Nanobody variants against a Streptomyces carrier domain-containing protein

How can a binder cover nonpolar surface while accommodating the charges beside it? That is the problem posed by this site on a Streptomyces carrier domain-containing protein, whose helices present methionine, leucine and valine among several glutamates and a lysine.

Target sequence: MSMTYELIVGVLVEKFSVPPNRITPEAVLGDLDLDSLARLEFAETLRESLGAELADDEVVPSTTLAALAVLAEERTA

Starting nanobody: QLQLVESGGGLVQPGGSLRLSCEASGFTFSLLAMFWYRQAPGKQRELVAFIWPDGTAHYADSVKGRFTISRDNAKNTVYLQMNSLRPEDTAIYYCAKLPFVGDTLRMYWGKGTPVTVSS

In silico complex, binder last:
Amino acid sequence: MSMTYELIVGVLVEKFSVPPNRITPEAVLGDLDLDSLARLEFAETLRESLGAELADDEVVPSTTLAALAVLAEERTA
Amino acid sequence: QLQLVESGGGLVQPGGSLRLSCEASGFTFSLLAMFWYRQAPGKQRELVAFIWPDGTAHYADSVKGRFTISRDNAKNTVYLQMNSLRPEDTAIYYCAKLPFVGDTLRMYWGKGTPVTVSS
């Protein structure tokens, strides 16, 4: 998996305490037990750490982690 | 007060090596992932490598096999060993850490250490 994906995993585990066994490329954000504030903080952390211009409607509960990594790489300027 | 201080940059010929260091203070270093970024002139800052508290490391494809990130938790220091350096590795290299939950949404950045790879 890409370093971008591994960073996404790292943020979920380190900052948001998501159990590593819940994290797969096919997992969706909505299944990781993040409340709405945590999802906003997650999106902002990714924007800052990756330098990616992710829109609010691109980081939603139905987004898979693999798709998020692809989007983040595409939005890195 | 939280500080990240990079050192070890310099001028080196293609094919050469450098070892960067980043000393950390003001947080519990041994519990957190540490990151190296770089920013070349006229380009966006990019993630180069990061390392988990347990020493598991991840690398950008462009440096895989040439760069090694490591940490010494007793010294609160993260390292980047850069081998087989190329002109495209020329950049300012920054040490960083993720923001704490509920504290700030900004990465914590060091001052940077410049690396120039040139004949």
């Amino acid at each position: 998996m890409s370093m971008t994906y591994e960073l996404i995993v790292g943020v979920l585990v380190e900052k948001f305490s998501v159990p590593p066994n819940r994290i797969t490329p096919e997992a969706v954000l909505g299944d990781l037990d993040l409340d709405s504030l945590a999802r906003l903080e997650f999106a902002e952390t990714l924007r800052e750490s990756l330098g990616a211009e992710l829109a609010d409607d691109e980081v939603v509960p139905s987004t898979t982690l693999a798709a998020l990594a692809v989007l983040a790489e595409e939005r890195t300027a | 007060q939280l500080q990240l201080v990079e050192s070890g940059g310099g001028l080196v010929q293609p094919g050469g090596s450098l070892r960067l260091s980043c000393e950390a203070s003001g947080f519990t270093f041994s519990l957190l992932a540490m990151f190296w970024y770089r920013q070349a002139p006229g380009k966006q800052r990019e993630l180069v490598a990061f390392i988990w508290p347990d020493g598991t490391a991840h690398y950008a494809d462009s440096v895989k096999g040439r760069f090694t990130i490591s940490r010494d938790n007793a010294k609160n220091t993260v390292y980047l060993q850069m081998n087989s350096l190329r002109p495209e590795d020329t950049a300012i290299y920054y040490c960083a850490k993720l923001p704490f939950v509920g504290d700030t949404l900004r990465m914590y950045w060091g001052k940077g250490t410049p690396v120039t790879v040139s004949s």

All structures here are computed, and each verdict on binding is a prediction from a modeled interface rather than a measurement. Residues are numbered sequentially along each chain, without an antibody numbering scheme, and belong to the binder unless marked as the target's. Each design is built from and compared with the incumbent, the best design so far.

1. Q: What does Pro99→Asn in CDR3 do? A: It is predicted to be harmful. Pro99 rests against target Thr45, whereas the asparagine variant has no reliable modeled placement. Proline's ring may supply both nonpolar contact and a useful restraint on the loop. The starting design remains the incumbent.

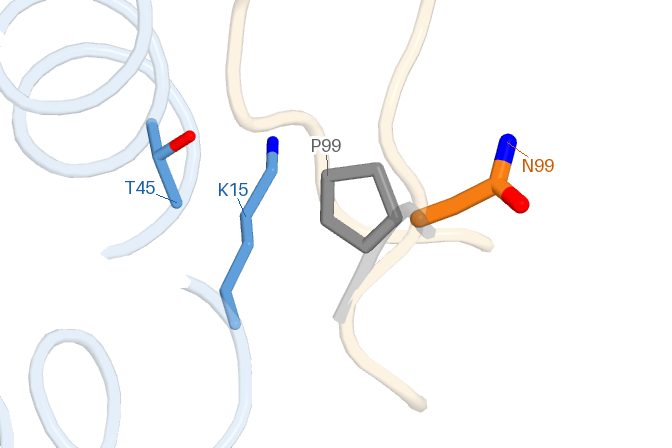
Pro99→Asn, overlaid on the earlier pose near target Lys15 and Thr45, with the old side chain gray, the new one orange and target residues blue. Here and below, any dashes link polar atoms that lie close in one sampled model; a bond that most other predictions lack is treated as absent in the text.

2. Q: How does Met107→Asn in CDR3 fare? A: It is predicted to be harmless, but is not kept. Met107 lies against target Glu48 and Ser49, with a backbone hydrogen bond to the former; asparagine makes no consistent contact. Leu32, Leu98 and Leu105 also lose packing. New contacts may compensate: Trp52 meets target Glu14, and Pro99 gains a backbone hydrogen bond to target Lys15.

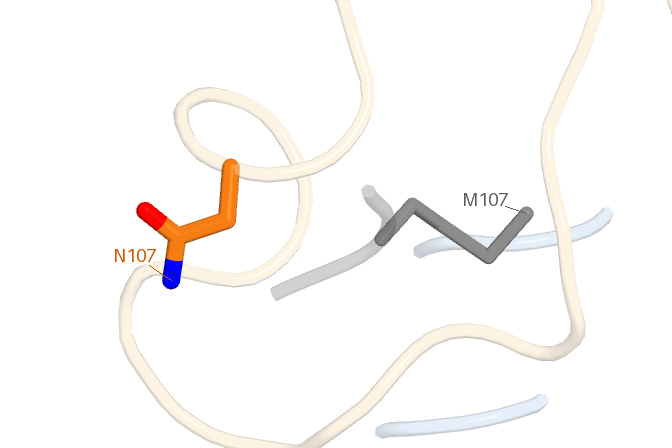
Met107→Asn, with the old binder overlaid on the new pose and no target residue near enough to draw.

3. Q: What follows from Phe100→Ser in CDR3? A: The design is predicted to bind much more tightly and becomes the incumbent. Phenylalanine only grazes target Lys15, while Ser100 makes a backbone hydrogen bond to it. Val101 gains a backbone-to-backbone bond with target Glu14, and His58 and Leu98 reach target Met3 and Gly10 respectively, although Gln44 leaves target Ala77. Removing a bulky, little-used ring probably lets the loop settle against the target.

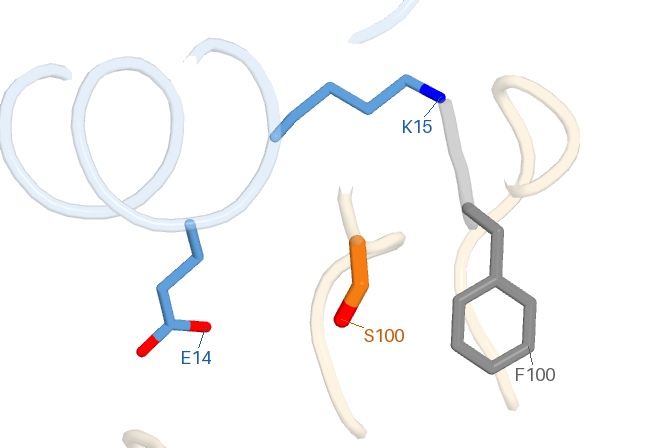
Phe100→Ser beside target Glu14 and Lys15.

4. Q: What is the effect of Leu98→Gln in CDR3? A: It is expected to reduce affinity greatly and is dropped. Leu98 covers target Gly10 and Val11; with glutamine, no dependable pose emerges. A polar amide probably suits this nonpolar patch poorly.

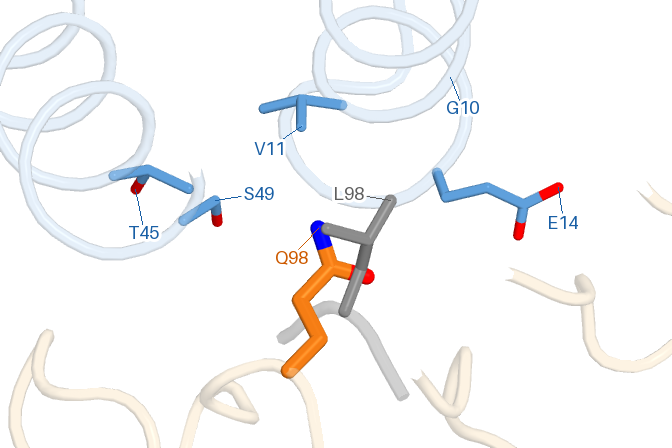
Leu98→Gln with target Gly10, Val11, Glu14, Thr45 and Ser49.

5. Q: What about Met107→Lys? A: Much weaker binding is predicted, so methionine stays. Its contacts with target Glu48 and Ser49 give way to an uncertain placement. A nearby glutamate does not guarantee a salt bridge, and stripping water from lysine's charge may cost more than it returns.

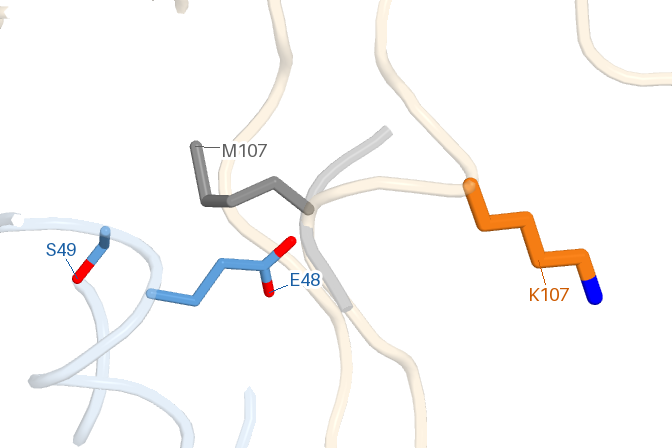
Met107→Lys, overlaid on the earlier pose beside target Glu48 and Ser49.

6. Q: How does Met107→Tyr compare with the incumbent? A: It is predicted to be very harmful and is set aside. The variant cannot be placed with confidence. A broad, rigid ring may not fit where flexible methionine lies along target Glu48 and Ser49.

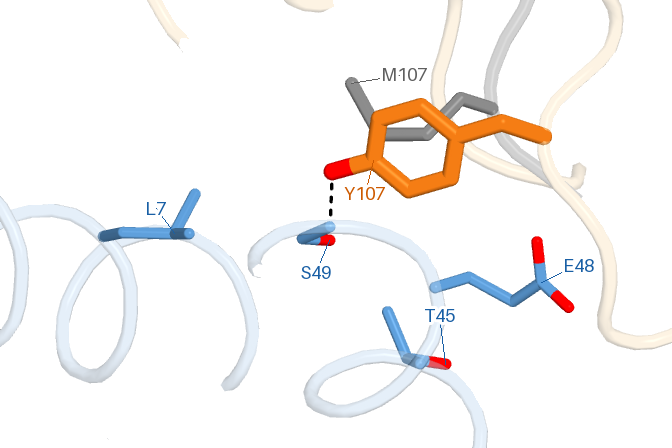
Met107→Tyr with target Leu7, Thr45, Glu48 and Ser49.

7. Q: What does Val101→Ala in CDR3 do? A: It is expected to enhance affinity and is carried forward. Both residues make the same backbone-to-backbone hydrogen bond with target Glu14, so the contacts do not explain the gain. Alanine, lacking valine's branch, may adopt the required backbone shape more easily.

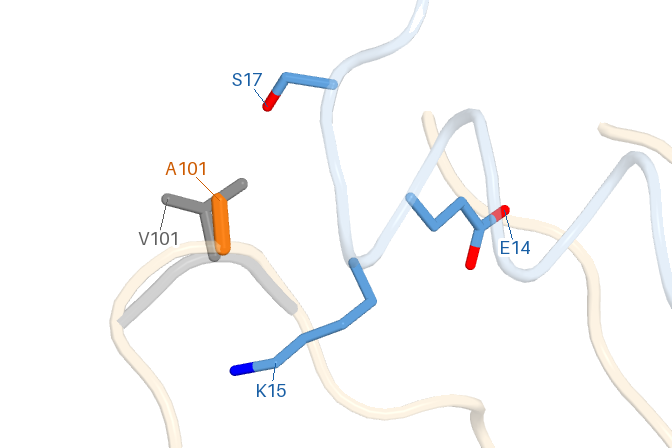
Val101→Ala near target Glu14, Lys15 and Ser17.

8. Q: How does Arg106→Pro in CDR3 fare? A: Predicted binding is about the same, and arginine stays. Its salt bridge to target Glu44 is exchanged for proline packing against target Glu44 and Glu48, plus a backbone hydrogen bond to target Thr45. Bonding to target Lys15 shifts from Ser100 and Thr104 to Pro99, Trp109 meets target Glu48, and Leu105 leaves target Glu41. These gains and losses appear to cancel.

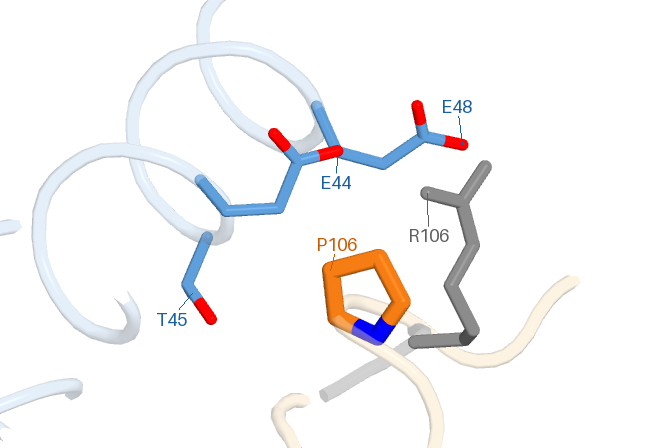
Arg106→Pro beside target Glu44, Thr45 and Glu48.

9. Q: What follows from Pro99→Ser? A: The design is predicted to bind far more weakly and is discarded. Pro99 now touches both target Lys15 and Thr45, while the serine variant has no convincing pose. Together with the asparagine result, this suggests that small polar residues cannot replace the ring's packing or stiffness.

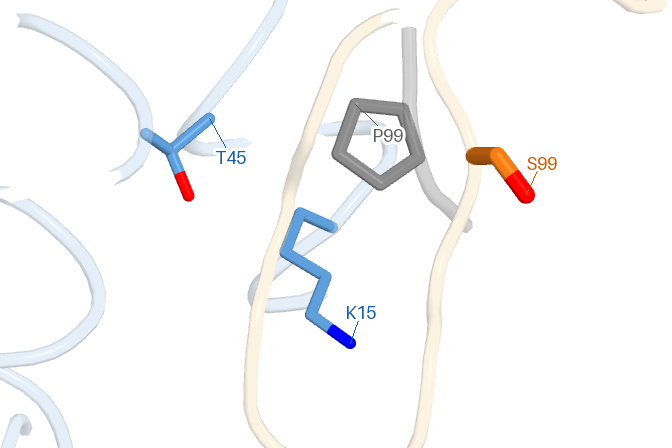
Pro99→Ser, overlaid on the earlier pose near target Lys15 and Thr45.

10. Q: What is the effect of Leu105→Lys in CDR3? A: It is predicted to be harmless, and the incumbent stands. Leucine leans on target Glu41; lysine forms no salt bridge there and merely brushes target Lys15. Ser100 also loses its bond to target Lys15. Leucine's contact thus seems dispensable.

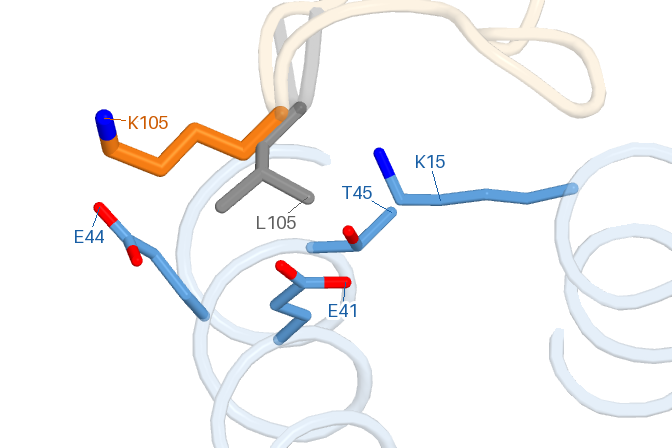
Leu105→Lys with target Lys15, Glu41, Glu44 and Thr45.

11. Q: What about Phe50→Tyr in CDR2? A: A large loss of affinity is expected, so phenylalanine is retained. Its ring sits against target Met3, Glu6 and Leu7, and adding just a hydroxyl leaves the pose in doubt. That group may lack room or a hydrogen-bonding partner in this largely nonpolar spot.

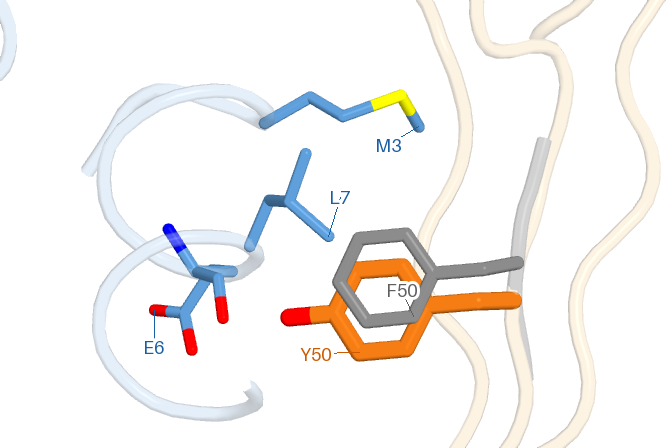
Phe50→Tyr beside target Met3, Glu6 and Leu7.

12. Q: What does Phe35→Asp in CDR1 do? A: It is predicted to be strongly harmful and is not kept. Phe35 contacts target Leu7, whereas the aspartate variant finds no trustworthy placement. A short, charged side chain probably forfeits the hydrophobic contact and is costly to bury beside leucine.

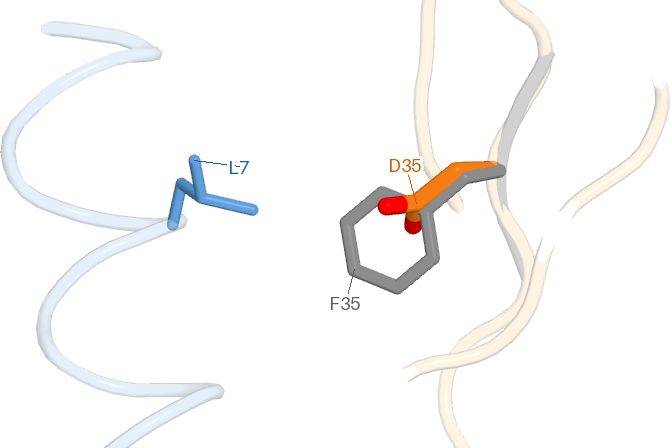
Phe35→Asp, overlaid on the earlier pose beside target Leu7.

13. Q: How does Tyr59→Asp in CDR2 fare? A: This design is predicted to bind more weakly, so tyrosine stays. Either residue only skims target Met3, leaving the loss unexplained by contacts. Extra negative charge near an acidic target is one possible cause.

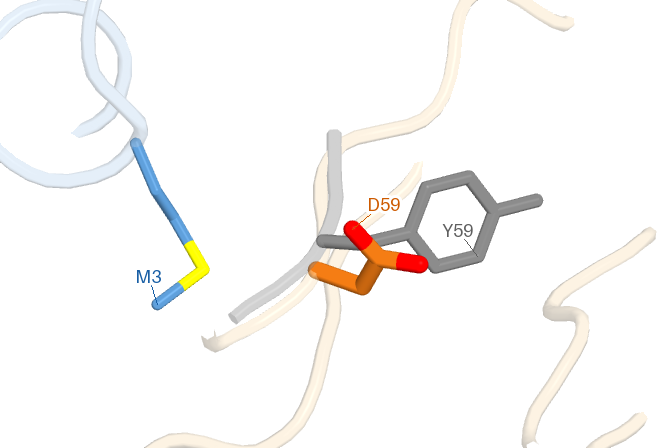
Tyr59→Asp near target Met3.

14. Q: What follows from Leu32→Tyr/Thr104→Ser, in CDR1 and CDR3? A: The pair is predicted to be helpful, and both mutations enter the incumbent. Tyr32 lies against target Glu14 as leucine does, and Ser104 preserves threonine's backbone hydrogen bond to target Lys15. A broader ring or a less crowded loop might help, but the contacts show no cause, and neither mutation can be credited alone.

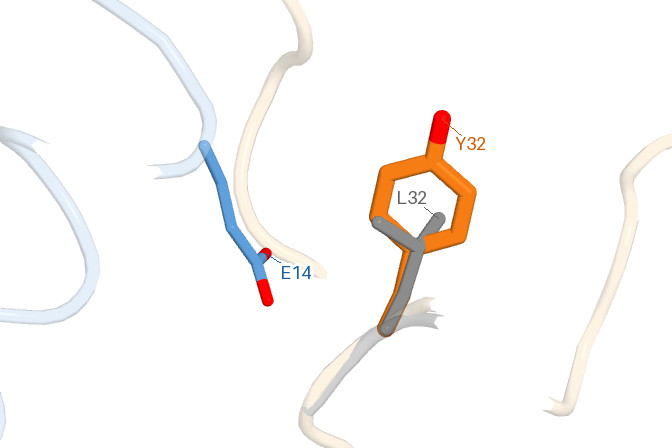
Leu32→Tyr beside target Glu14.

15. Q: What is the effect of Tyr59→Leu? A: Little change in affinity is expected, and the mutation is not adopted. Leucine, like tyrosine, scarcely reaches target Met3. The ring therefore seems unnecessary, and aspartate's penalty more likely reflects its charge or polarity.

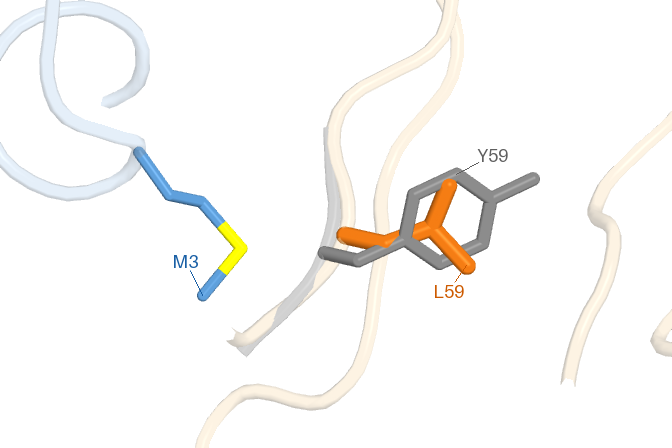
Tyr59→Leu near target Met3.

16. Q: What about His58→Gln in CDR2? A: It is predicted to be harmless, leaving the incumbent in place. Glutamine maintains histidine's packing against target Met3 and Glu6, and Trp52 gains contact with that glutamate. Either medium-sized polar side chain apparently serves here.

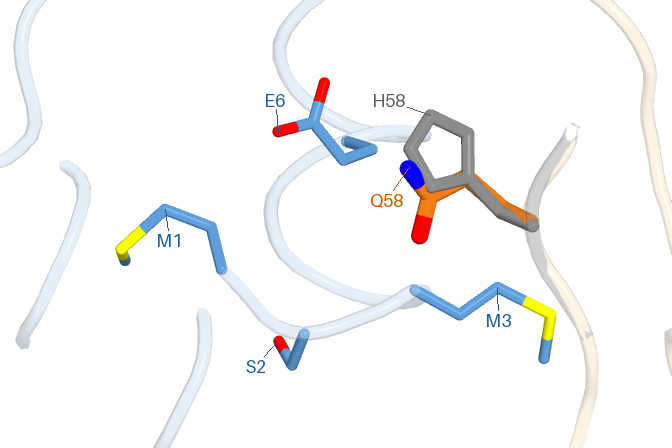
His58→Gln with target Met1, Ser2, Met3 and Glu6.

17. Q: What does Met107→Gly do? A: It is expected to reduce affinity sharply and is rejected. Glycine has no side chain to lay against target Glu48 and Ser49, may loosen the loop, and yields no reliable pose. Lost packing is not a full explanation, since asparagine is tolerated in the starting design; perhaps the position matters more once Ser100 is present.

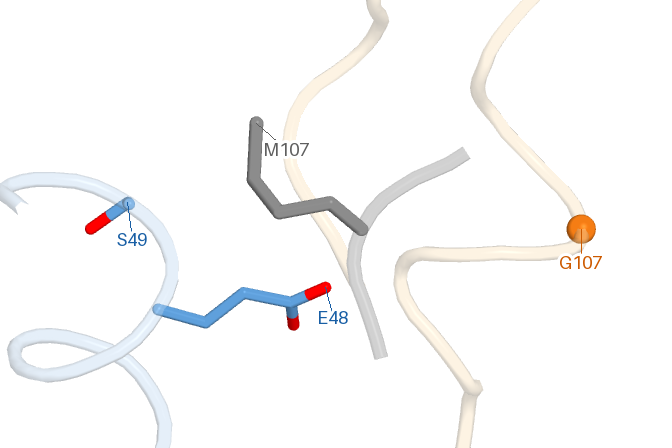
Met107→Gly, overlaid on the earlier pose beside target Glu48 and Ser49.

The best overall is design 14, which carries Leu32→Tyr/Phe100→Ser/Val101→Ala/Thr104→Ser. It is predicted to bind far more tightly than the start, and its interface is modeled with confidence.

Final sequence: QLQLVESGGGLVQPGGSLRLSCEASGFTFSLYAMFWYRQAPGKQRELVAFIWPDGTAHYADSVKGRFTISRDNAKNTVYLQMNSLRPEDTAIYYCAKLPSAGDSLRMYWGKGTPVTVSS

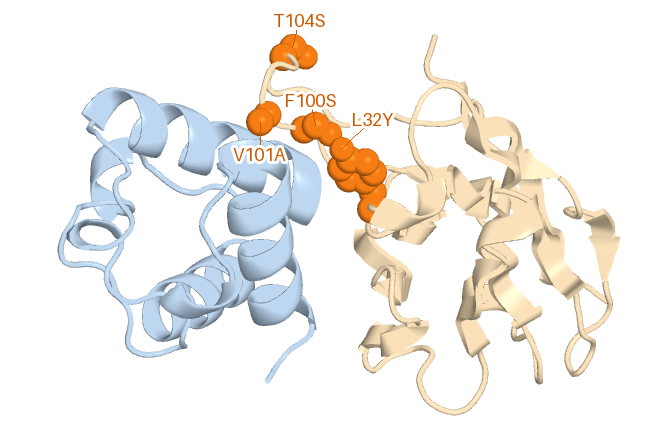
The whole final complex, with the target pale blue, the binder pale orange and side chains that differ from the start as orange spheres.

What does this target want from a binder? The predictions favor nonpolar cover for target Met3, Leu7, Gly10 and Val11, supplied by phenylalanines at binder positions 35 and 50 and leucine at 98. They also favor proline at 99, against target Lys15 and Thr45, and methionine at 107, along target Glu48 and Ser49. Tyr37, Leu47 and Trp52 add packing, though no design varies them.

Around target Glu14 and Lys15, the predictions favor small residues at 100 and 101, where hydrogen bonds involve the backbone, with Tyr32 and Ser104 supported only as a pair. Positions 58, 59, 105 and 106 each tolerate a substitution. The changes to avoid are added polarity at 35, 50, 98 or 99, aspartate at 59, and lysine, tyrosine or glycine at 107. Despite the target's many glutamates, neither added lysine improves predicted affinity.